Researcher: The site on this abasic site processing protein from Hahella mixes aromatic and aliphatic side chains with charges of both signs. How can a small helical binder cover the greasy parts while satisfying the polar ones?

The target is: MCGRFNATASAEIVAAMESFGFDATGLRKRWFGDMFNIAPTEAVMVAIQEGGKRYLREMRWWLTPHWASEISNKFSMFNARAETLEKSRAFSGPFKYRRGVIPASGFIEWRTEKGVKQPYYLKPASGNCYFAALWDVWLKEEHYLETCAIITTEASDSIRWLHDRMPALLSPDQFDAWIDPATPLSEVRAMLVPRDLSDWEIIPINSSIGAAANKSSDAIQPINTTVRDEKLNQFEQAELF

The starting minibinder is: MSELEQIIIAVKLYKKLKKQGDNLSPEKKRIANTLKEVIKTYIKEWLAENGLPEFTDIIISLVLGE

Predicted complex (target, then binder):
């Protein structure tokens, strides 16, 4: 389940999105520093198009449909499965009319091996990655909230050894069609395919990243892999239990 | 509760913001523009789900004062 990511060097991410035509006016200053271990219910940067104009917005990562009477965390509304989202009452409208792009440096997934959960940071060898996203606006009284979900696919063969799902990844040449509500749904649906990540870096990292409150860059530092750190002394001890 | 009730709440907020006109902060002006655009899609979605898609343009015009 794709529930953590990083936006390191966020000023470079914002600059890249501005070069694609997205207006960053109104983004808060924190989006120009490093953002580590971004987790569900937290604010994320979402690129959208409305009225023919492109914007960068800050949205809560837990989609709350406009028709919901209250915010609820009962269901995992921060991910939308590409295989079923068109039949979902919460995601079908956003898929038709309110698509977005979440830029990131990479994402974090856990491999379970011999009863031990080992986190990995997956990132492109260079540049940024871009998650296909859905968004909606939720209102209560005069409270106004923009919310989003990341679309997921099955994992490509390149990372199925690690985890069975991955975010739906877009390339910049897909942005125009993806964010334009007028694009035929058959075209946007065809973009939601697993991407081969053989050219990505897959870095085992410290298990302290598991605590969502841990926003330290230390948590994403590589652990030693020259070794048999794949056996990882800590994990070998857990295995003996 | 009902989807129509939530659309009506959105329309009321949009009209309240629009009534303030040039006195809006830049952020509230942005919110008003976003509300206008998403309300169109909410109406379109609701009408299609209720078997009335052919009324979309006229209902949007009446609701938003186009």
């Amino acid at each position: 389940m794709c529930g953590r990511f990083n936006a390191t060097a966020s000023a470079e991410i914002v600059a890249a999105m501005e070069s694609f035509g997205f207006d960053a006016t109104g983004l808060r200053k924190r989006w120009f520093g490093d953002m580590f271990n971004i987790a569900p219910t937290e604010a994320v940067m979402v690129a959208i198009q409305e009225g023919g104009k492109r914007y960068l917005r800050e949205m809560r990562w837990w989609l709350t449909p406009h028709w919901a009477s209250e915010i609820s965390n009962k269901f995992s509304m921060f991910n939308a499965r590409a295989e079923t989202l068109e039949k979902s009452r919460a995601f079908s409208g956003p898929f038709k009319y309110r698509r977005g792009v979440i830029p990131a440096s990479g994402f974090i997934e856990w491999r379970t091996e011999k009863g031990v959960k080992q986190p990995y940071y997956l990132k492109p060898a260079s540049g940024n990655c871009y998650f296909a996203a859905l968004w909606d606006v939720w209102l209560k009284e005069e409270h106004y909230l923009e919310t989003c979900a990341i679309i997921t696919t099955e994992a490509s063969d390149s990372i199925r050894w690690l985890h069975d799902r991955m975010p739906a990844l877009l390339s910049p040449d897909q942005f125009d069609a993806w964010i334009d509500p007028a694009t035929p749904l058959s075209e946007v649906r065809a973009m939601l395919v697993p991407r081969d990540l053989s050219d990505w870096e897959i870095i085992p990292i410290n298990s302290s990243i598991g605590a969502a409150a841990n926003k330290s860059s230390d948590a994403i530092q590589p652990i030693n892999t020259t070794v048999r750190d794949e056996k990882l002394n800590q994990f070998e001890q857990a295995e003996l239990f | 509760m009902s989807e129509l009730e939530q659309i009506i709440i959105a329309v009321k907020l949009y009209k309240k913001l629009k009534k303030q006109g040039d006195n809006l902060s830049p952020e509230k002006k942005r919110i008003a523009n976003t509300l206008k655009e998403v309300i169109k899609t909410y109406i379109k979605e609701w009408l299609a789900e209720n078997g009335l898609p052919e009324f979309t343009d006229i209902i949007i015009s009446l609701v938003l004062g186009e």

Modeller: Mainly through its second helix, with help from the first. Every structure and outcome here is a computed prediction, untested by experiment.

Researcher: Take E to D at position 37 with Y to V at position 42, both in the second helix. Binder E37 rests on target E50 and G51. Binder Y42 lies against target H66 and R98 and hydrogen-bonds to D136 and the V137 backbone. Which is predicted to bind more tightly, this design or the start?

Modeller: The start, by far. Binder D37 puts like charge near target E50, and V42 keeps only H66. Losing the tyrosine's hydrogen bonds plausibly hurts, but either mutation could be responsible.

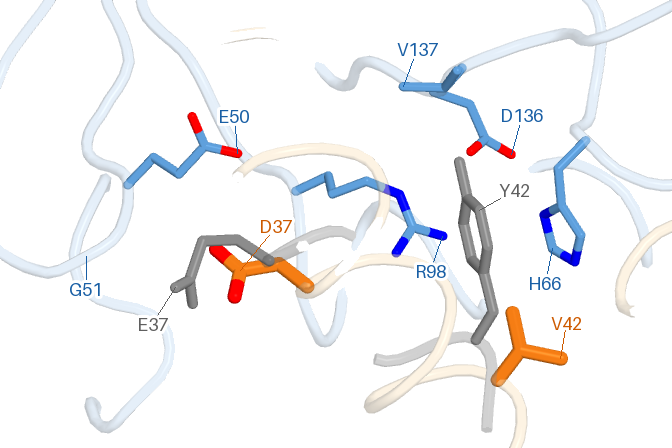
Y to V at position 42 and E to D at position 37 near target E50, H66, R98 and D136, with old side chains gray, new ones orange and target residues blue. Dashes in these pictures mark polar contacts in a single prediction; the description keeps to bonds found in a majority of the models.

Researcher: Next, L to Y at position 13 in the first helix, with A to E at position 48 in the second. Binder L13 grazes target L139, and A48 has no lasting contact. Is predicted binding enhanced?

Modeller: Yes, and this becomes the best design so far. Binder Y13 lies against target L139 and E142, while E48 forms a salt bridge with target K96 and a hydrogen bond with Y97. Both seem to reach unused surface, so neither gets sole credit.

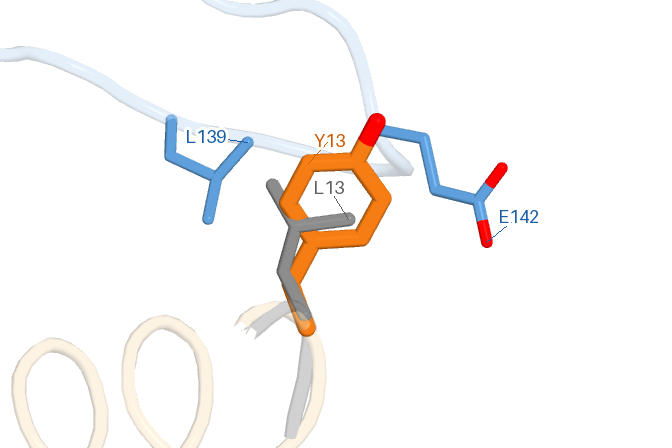
L to Y at position 13, with target L139 and E142.

Researcher: Binder K44 leans on target Y97. Is K to R at position 44 beneficial, detrimental or neutral?

Modeller: Neutral, in the prediction. Arginine leans on the same ring, probably because either long cationic side chain can cover it. K44 stays.

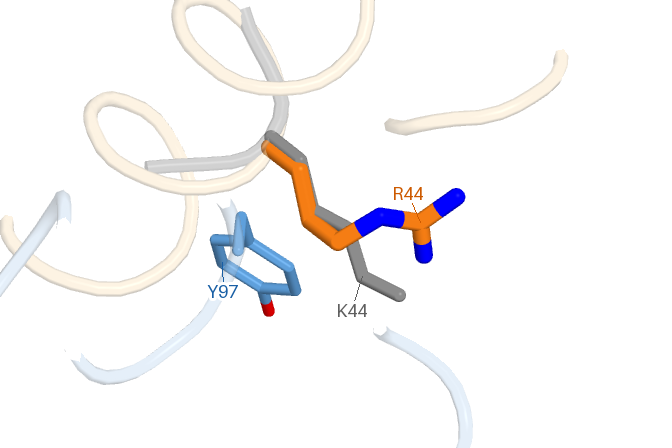
K to R at position 44, with target Y97.

Researcher: Does Y to V at position 13, replacing the ring against target L139 and E142, make a better binder?

Modeller: No, it is predicted to be far poorer. Binder V13 still touches target L139 but loses E142, and the second helix loses contacts with target W135, R98 and H66. A short, branched side chain may support the whole pose less well.

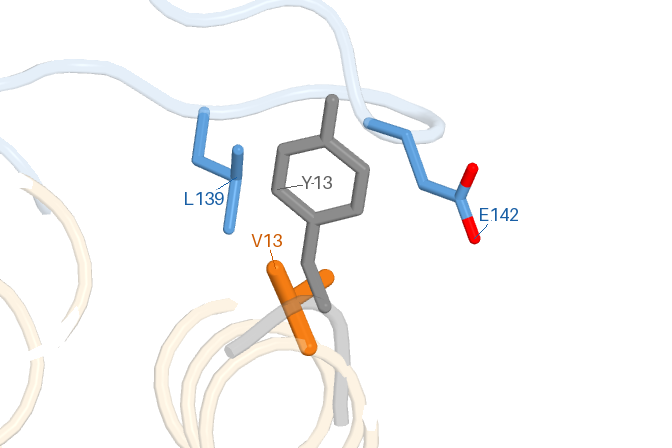
Y to V at position 13, with target L139 and E142.

Researcher: Consider A to S at position 10 with T to Y at position 34. Binder A10 brushes target L139. Binder T34 hydrogen-bonds to target E50 and R57 and sits against W135. Is this an improvement?

Modeller: No, a large predicted regression, with no reliable placement of the binder. Tyrosine may be too bulky for the threonine's niche, though the serine could also contribute.

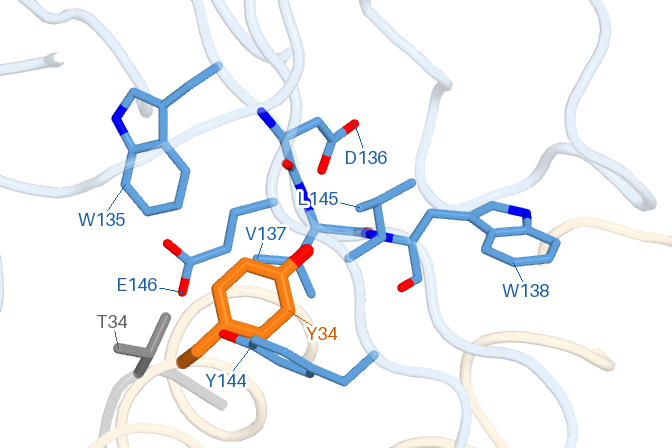
T to Y at position 34, overlaid on the earlier design's pose, with target W135, V137, Y144 and E146.

Researcher: Y to R at position 42 replaces the ring that contacts target H66, R98, D136 and V137. Would dropping this design mean missing a better binder?

Modeller: No, it is expected to bind about the same. Binder R42 keeps target H66 and the V137 backbone hydrogen bond, and forms a salt bridge with D136. That may offset sitting near the positive target R98. Y42 stays.

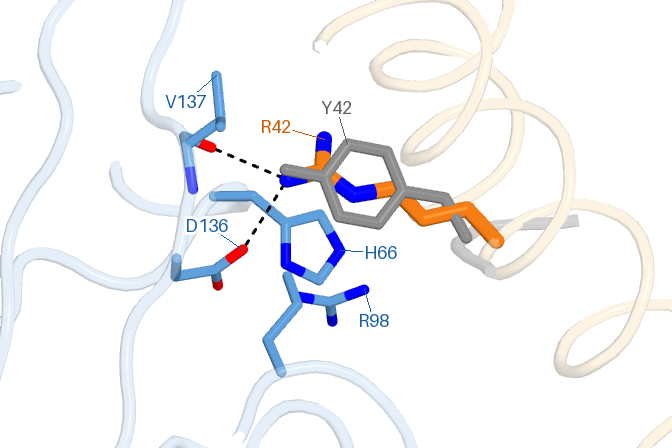
Y to R at position 42, with target H66, R98, D136 and V137.

Researcher: Now T to R at position 34 with E to L at position 45. Binder T34 sits among target E50, R57 and W135. Binder E45 touches target G93 and Y97 and pairs with R98. Which binds more tightly, this or the best design so far?

Modeller: The best design so far, by a wide predicted margin. Binder R34 forms salt bridges with target E50 and E146 but approaches the positive R57. Binder L45 touches target K96 and Y97 and cannot pair with R98. Crowding, repulsion or the lost pairing could each outweigh the new bridges.

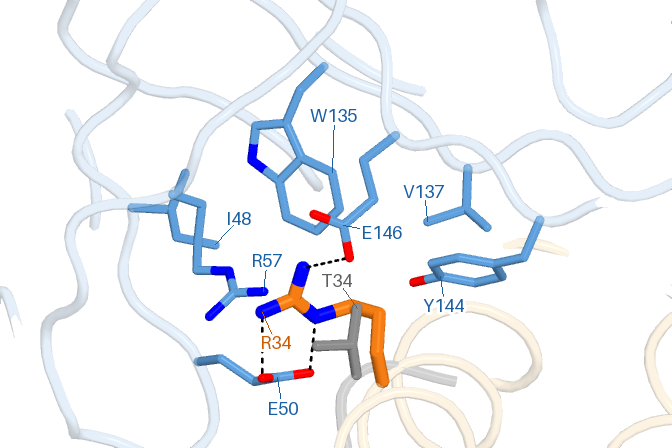
T to R at position 34, with target E50, R57, W135 and E146.

Researcher: Does E to A at position 37, trimming the side chain on target E50 and G51, enhance binding?

Modeller: No, predicted binding is essentially unaltered. Binder A37 still touches target E50, which suggests that the glutamate adds little. The mutation is not kept.

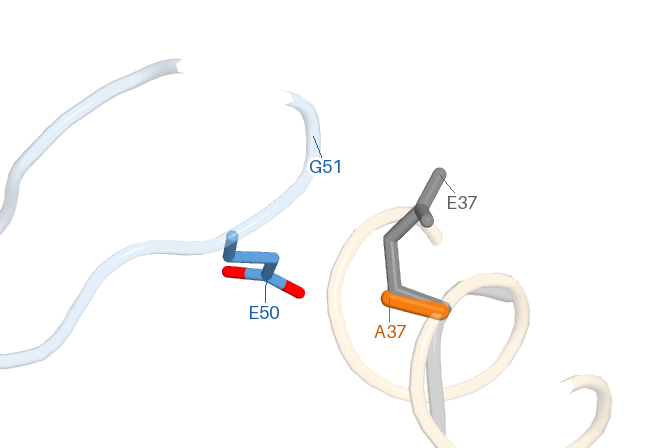
E to A at position 37, with target E50 and G51.

Researcher: Binder N33, in the second helix, only skims target E50. How would you label N to K at position 33?

Modeller: Neutral, as modelled, so N33 stays. Binder K33 hydrogen-bonds to target Y55 but sits near the like charge of K53, and the effects may cancel.

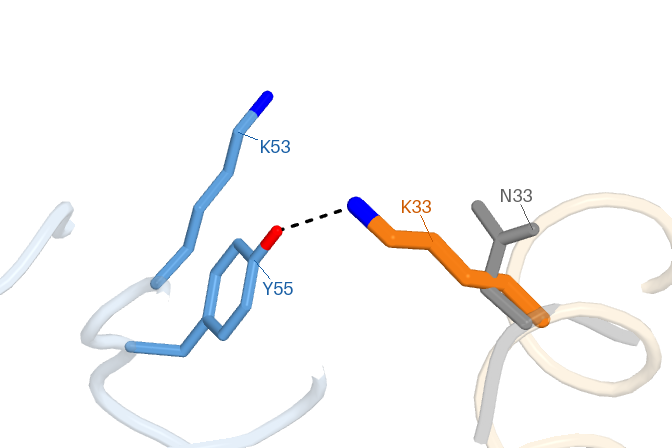
N to K at position 33, with target K53 and Y55.

Researcher: Binder Q6 rests on target W67, and binder L35 on target Y144. Is Q to E at position 6 with L to K at position 35 a better binder?

Modeller: No, it is predicted to be much poorer, and its pose is uncertain. Both mutations add charge where neutral side chains cover aromatic rings. Burying those charges could be costly, though I cannot separate the two.

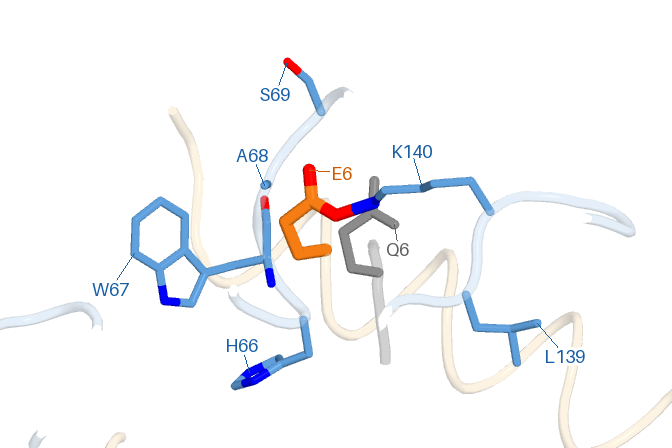
Q to E at position 6, with target H66, W67 and L139.

Researcher: Binder V38, midway along the second helix, nestles against target W135 and V137. Is V to L at position 38 an improvement?

Modeller: No, the prediction is a large regression. Binder L38 loses both partners and only grazes target R98, while binder T41 and Y42 lose their contacts with that arginine. Leucine is also hydrophobic, so the likely problem is fit in a tight space.

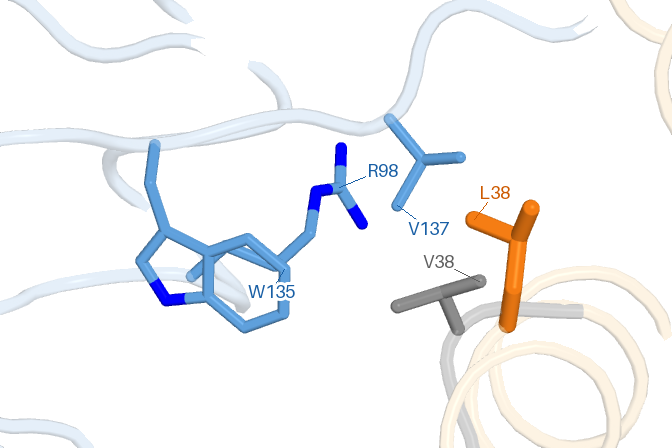
V to L at position 38, with target R98, W135 and V137.

Researcher: Take I to M at position 9 with T to S at position 34. Binder I9 touches target L139, and T34 meets target E50, R57 and W135. Would skipping this design lose a better binder?

Modeller: No, modelled binding is about the same, so neither is kept. Binder M9 hardly reaches target L139. Binder S34 loses W135 but keeps the hydrogen bonds to target E50 and R57, suggesting that a small hydroxyl side chain is what matters there.

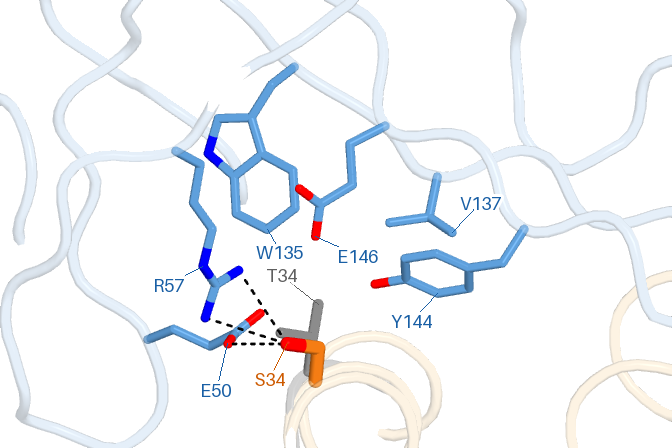
T to S at position 34, with target E50, R57 and W135.

Researcher: With E to F at position 37, again replacing the contact with target E50 and G51, which design binds more tightly?

Modeller: The phenylalanine design is predicted to, and it becomes the best design so far. Binder F37 lies against target E50, W135 and P181. Since alanine makes no difference, the gain probably comes from covering nonpolar surface more than from removing charge.

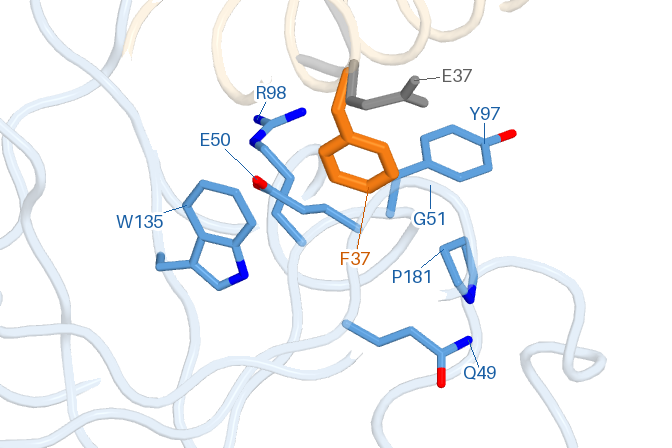
E to F at position 37, with target E50, W135 and P181.

Researcher: Binder E3, early in the first helix, touches target W67. Does E to K at position 3 enhance binding?

Modeller: No, the prediction is essentially unchanged, and E3 stays. Lysine touches the same ring, so this contact seems indifferent to the sign of the charge.

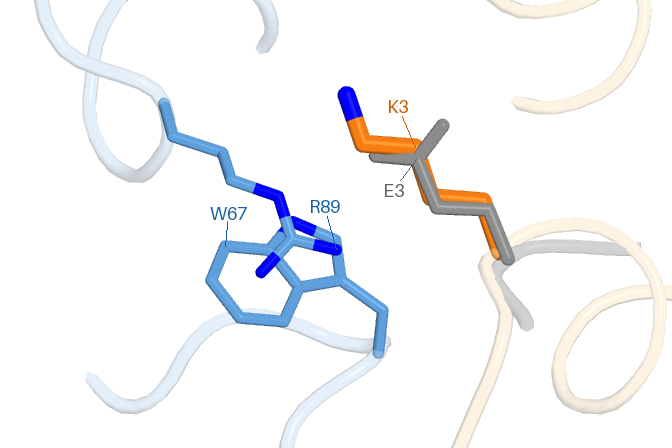
E to K at position 3, with target W67 and R89.

Researcher: What label fits E to K at position 3 with I to E at position 9, where the old residues touch target W67 and L139 respectively?

Modeller: Predicted neutral, so neither is kept. Binder K3 stays on target W67. Binder E9 leaves target L139 for K140 and a hydrogen bond to the E141 backbone, perhaps an even trade.

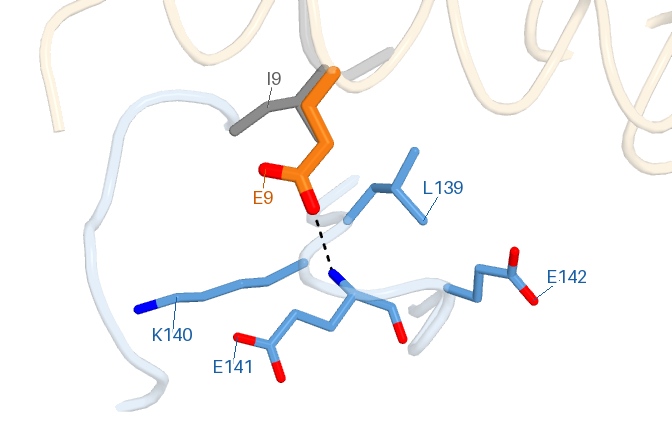
I to E at position 9, with target L139, K140 and E141.

Researcher: Pair E to K at position 3, on target W67, with Y to W at position 42, among target H66, R98, D136 and V137. Is that a better binder?

Modeller: No, it is computed to be on par and is not adopted. Binder K3 keeps target W67 but nears the positive R89. Binder W42 hydrogen-bonds to target H66 and D136 and touches V137, apparently filling the tyrosine's role.

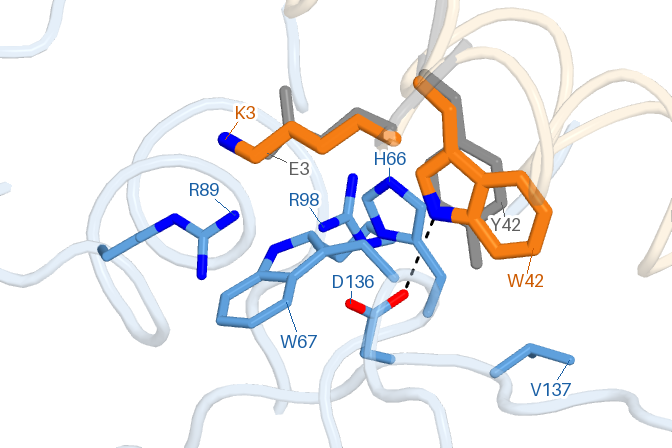
Y to W at position 42 and E to K at position 3, with target H66, W67, R89 and D136.

Researcher: With binder F37 in place and K44 still on target Y97, is K to R at position 44 an improvement?

Modeller: No, predicted binding is neither better nor worse. Binder R44 again rests on target Y97 and finds no new partner.

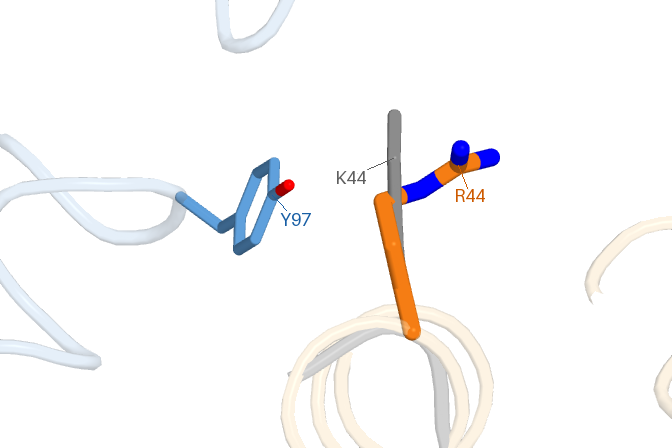
K to R at position 44, with target Y97.

Researcher: Which design is best overall?

Modeller: The one carrying L to Y at position 13, E to F at position 37 and A to E at position 48. It has a confidently modelled interface and is predicted to bind far better than the start.

Its sequence is: MSELEQIIIAVKYYKKLKKQGDNLSPEKKRIANTLKFVIKTYIKEWLEENGLPEFTDIIISLVLGE

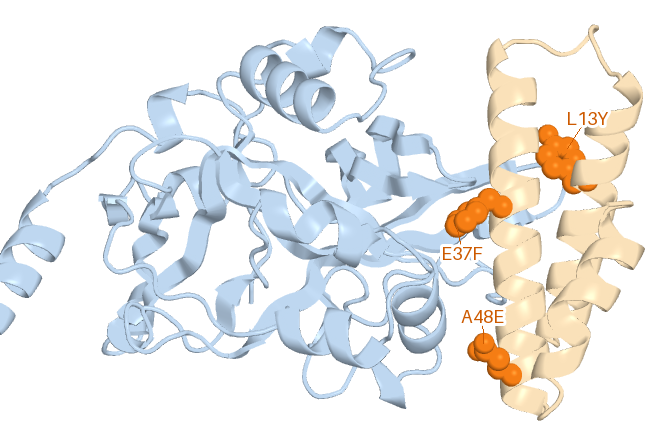
The final complex, with the target pale blue, the binder pale orange and side chains that differ from the start as orange spheres.

Researcher: What does this target want from a binder?

Modeller: The predictions favor valine at binder position 38 against target W135 and V137, phenylalanine at 37 reaching W135 and P181, and tyrosine at 13 over L139. Binder position 42 accepts large hydrogen-bond donors directed at target D136, and 34 suits a small hydroxyl between target E50 and R57. Glutamates at binder 45 and 48 complement target R98 and K96, though neither is tested alone. Binder positions 3, 9, 33 and 44 tolerate the mutations tried.

The predictions argue against leucine at binder 38 and valine at 13. Less certainly, because these come in pairs, they disfavor bulk at 34, aspartate at 37, valine at 42, leucine at 45, and new charges at 6 and 35, where the binder covers target aromatic rings.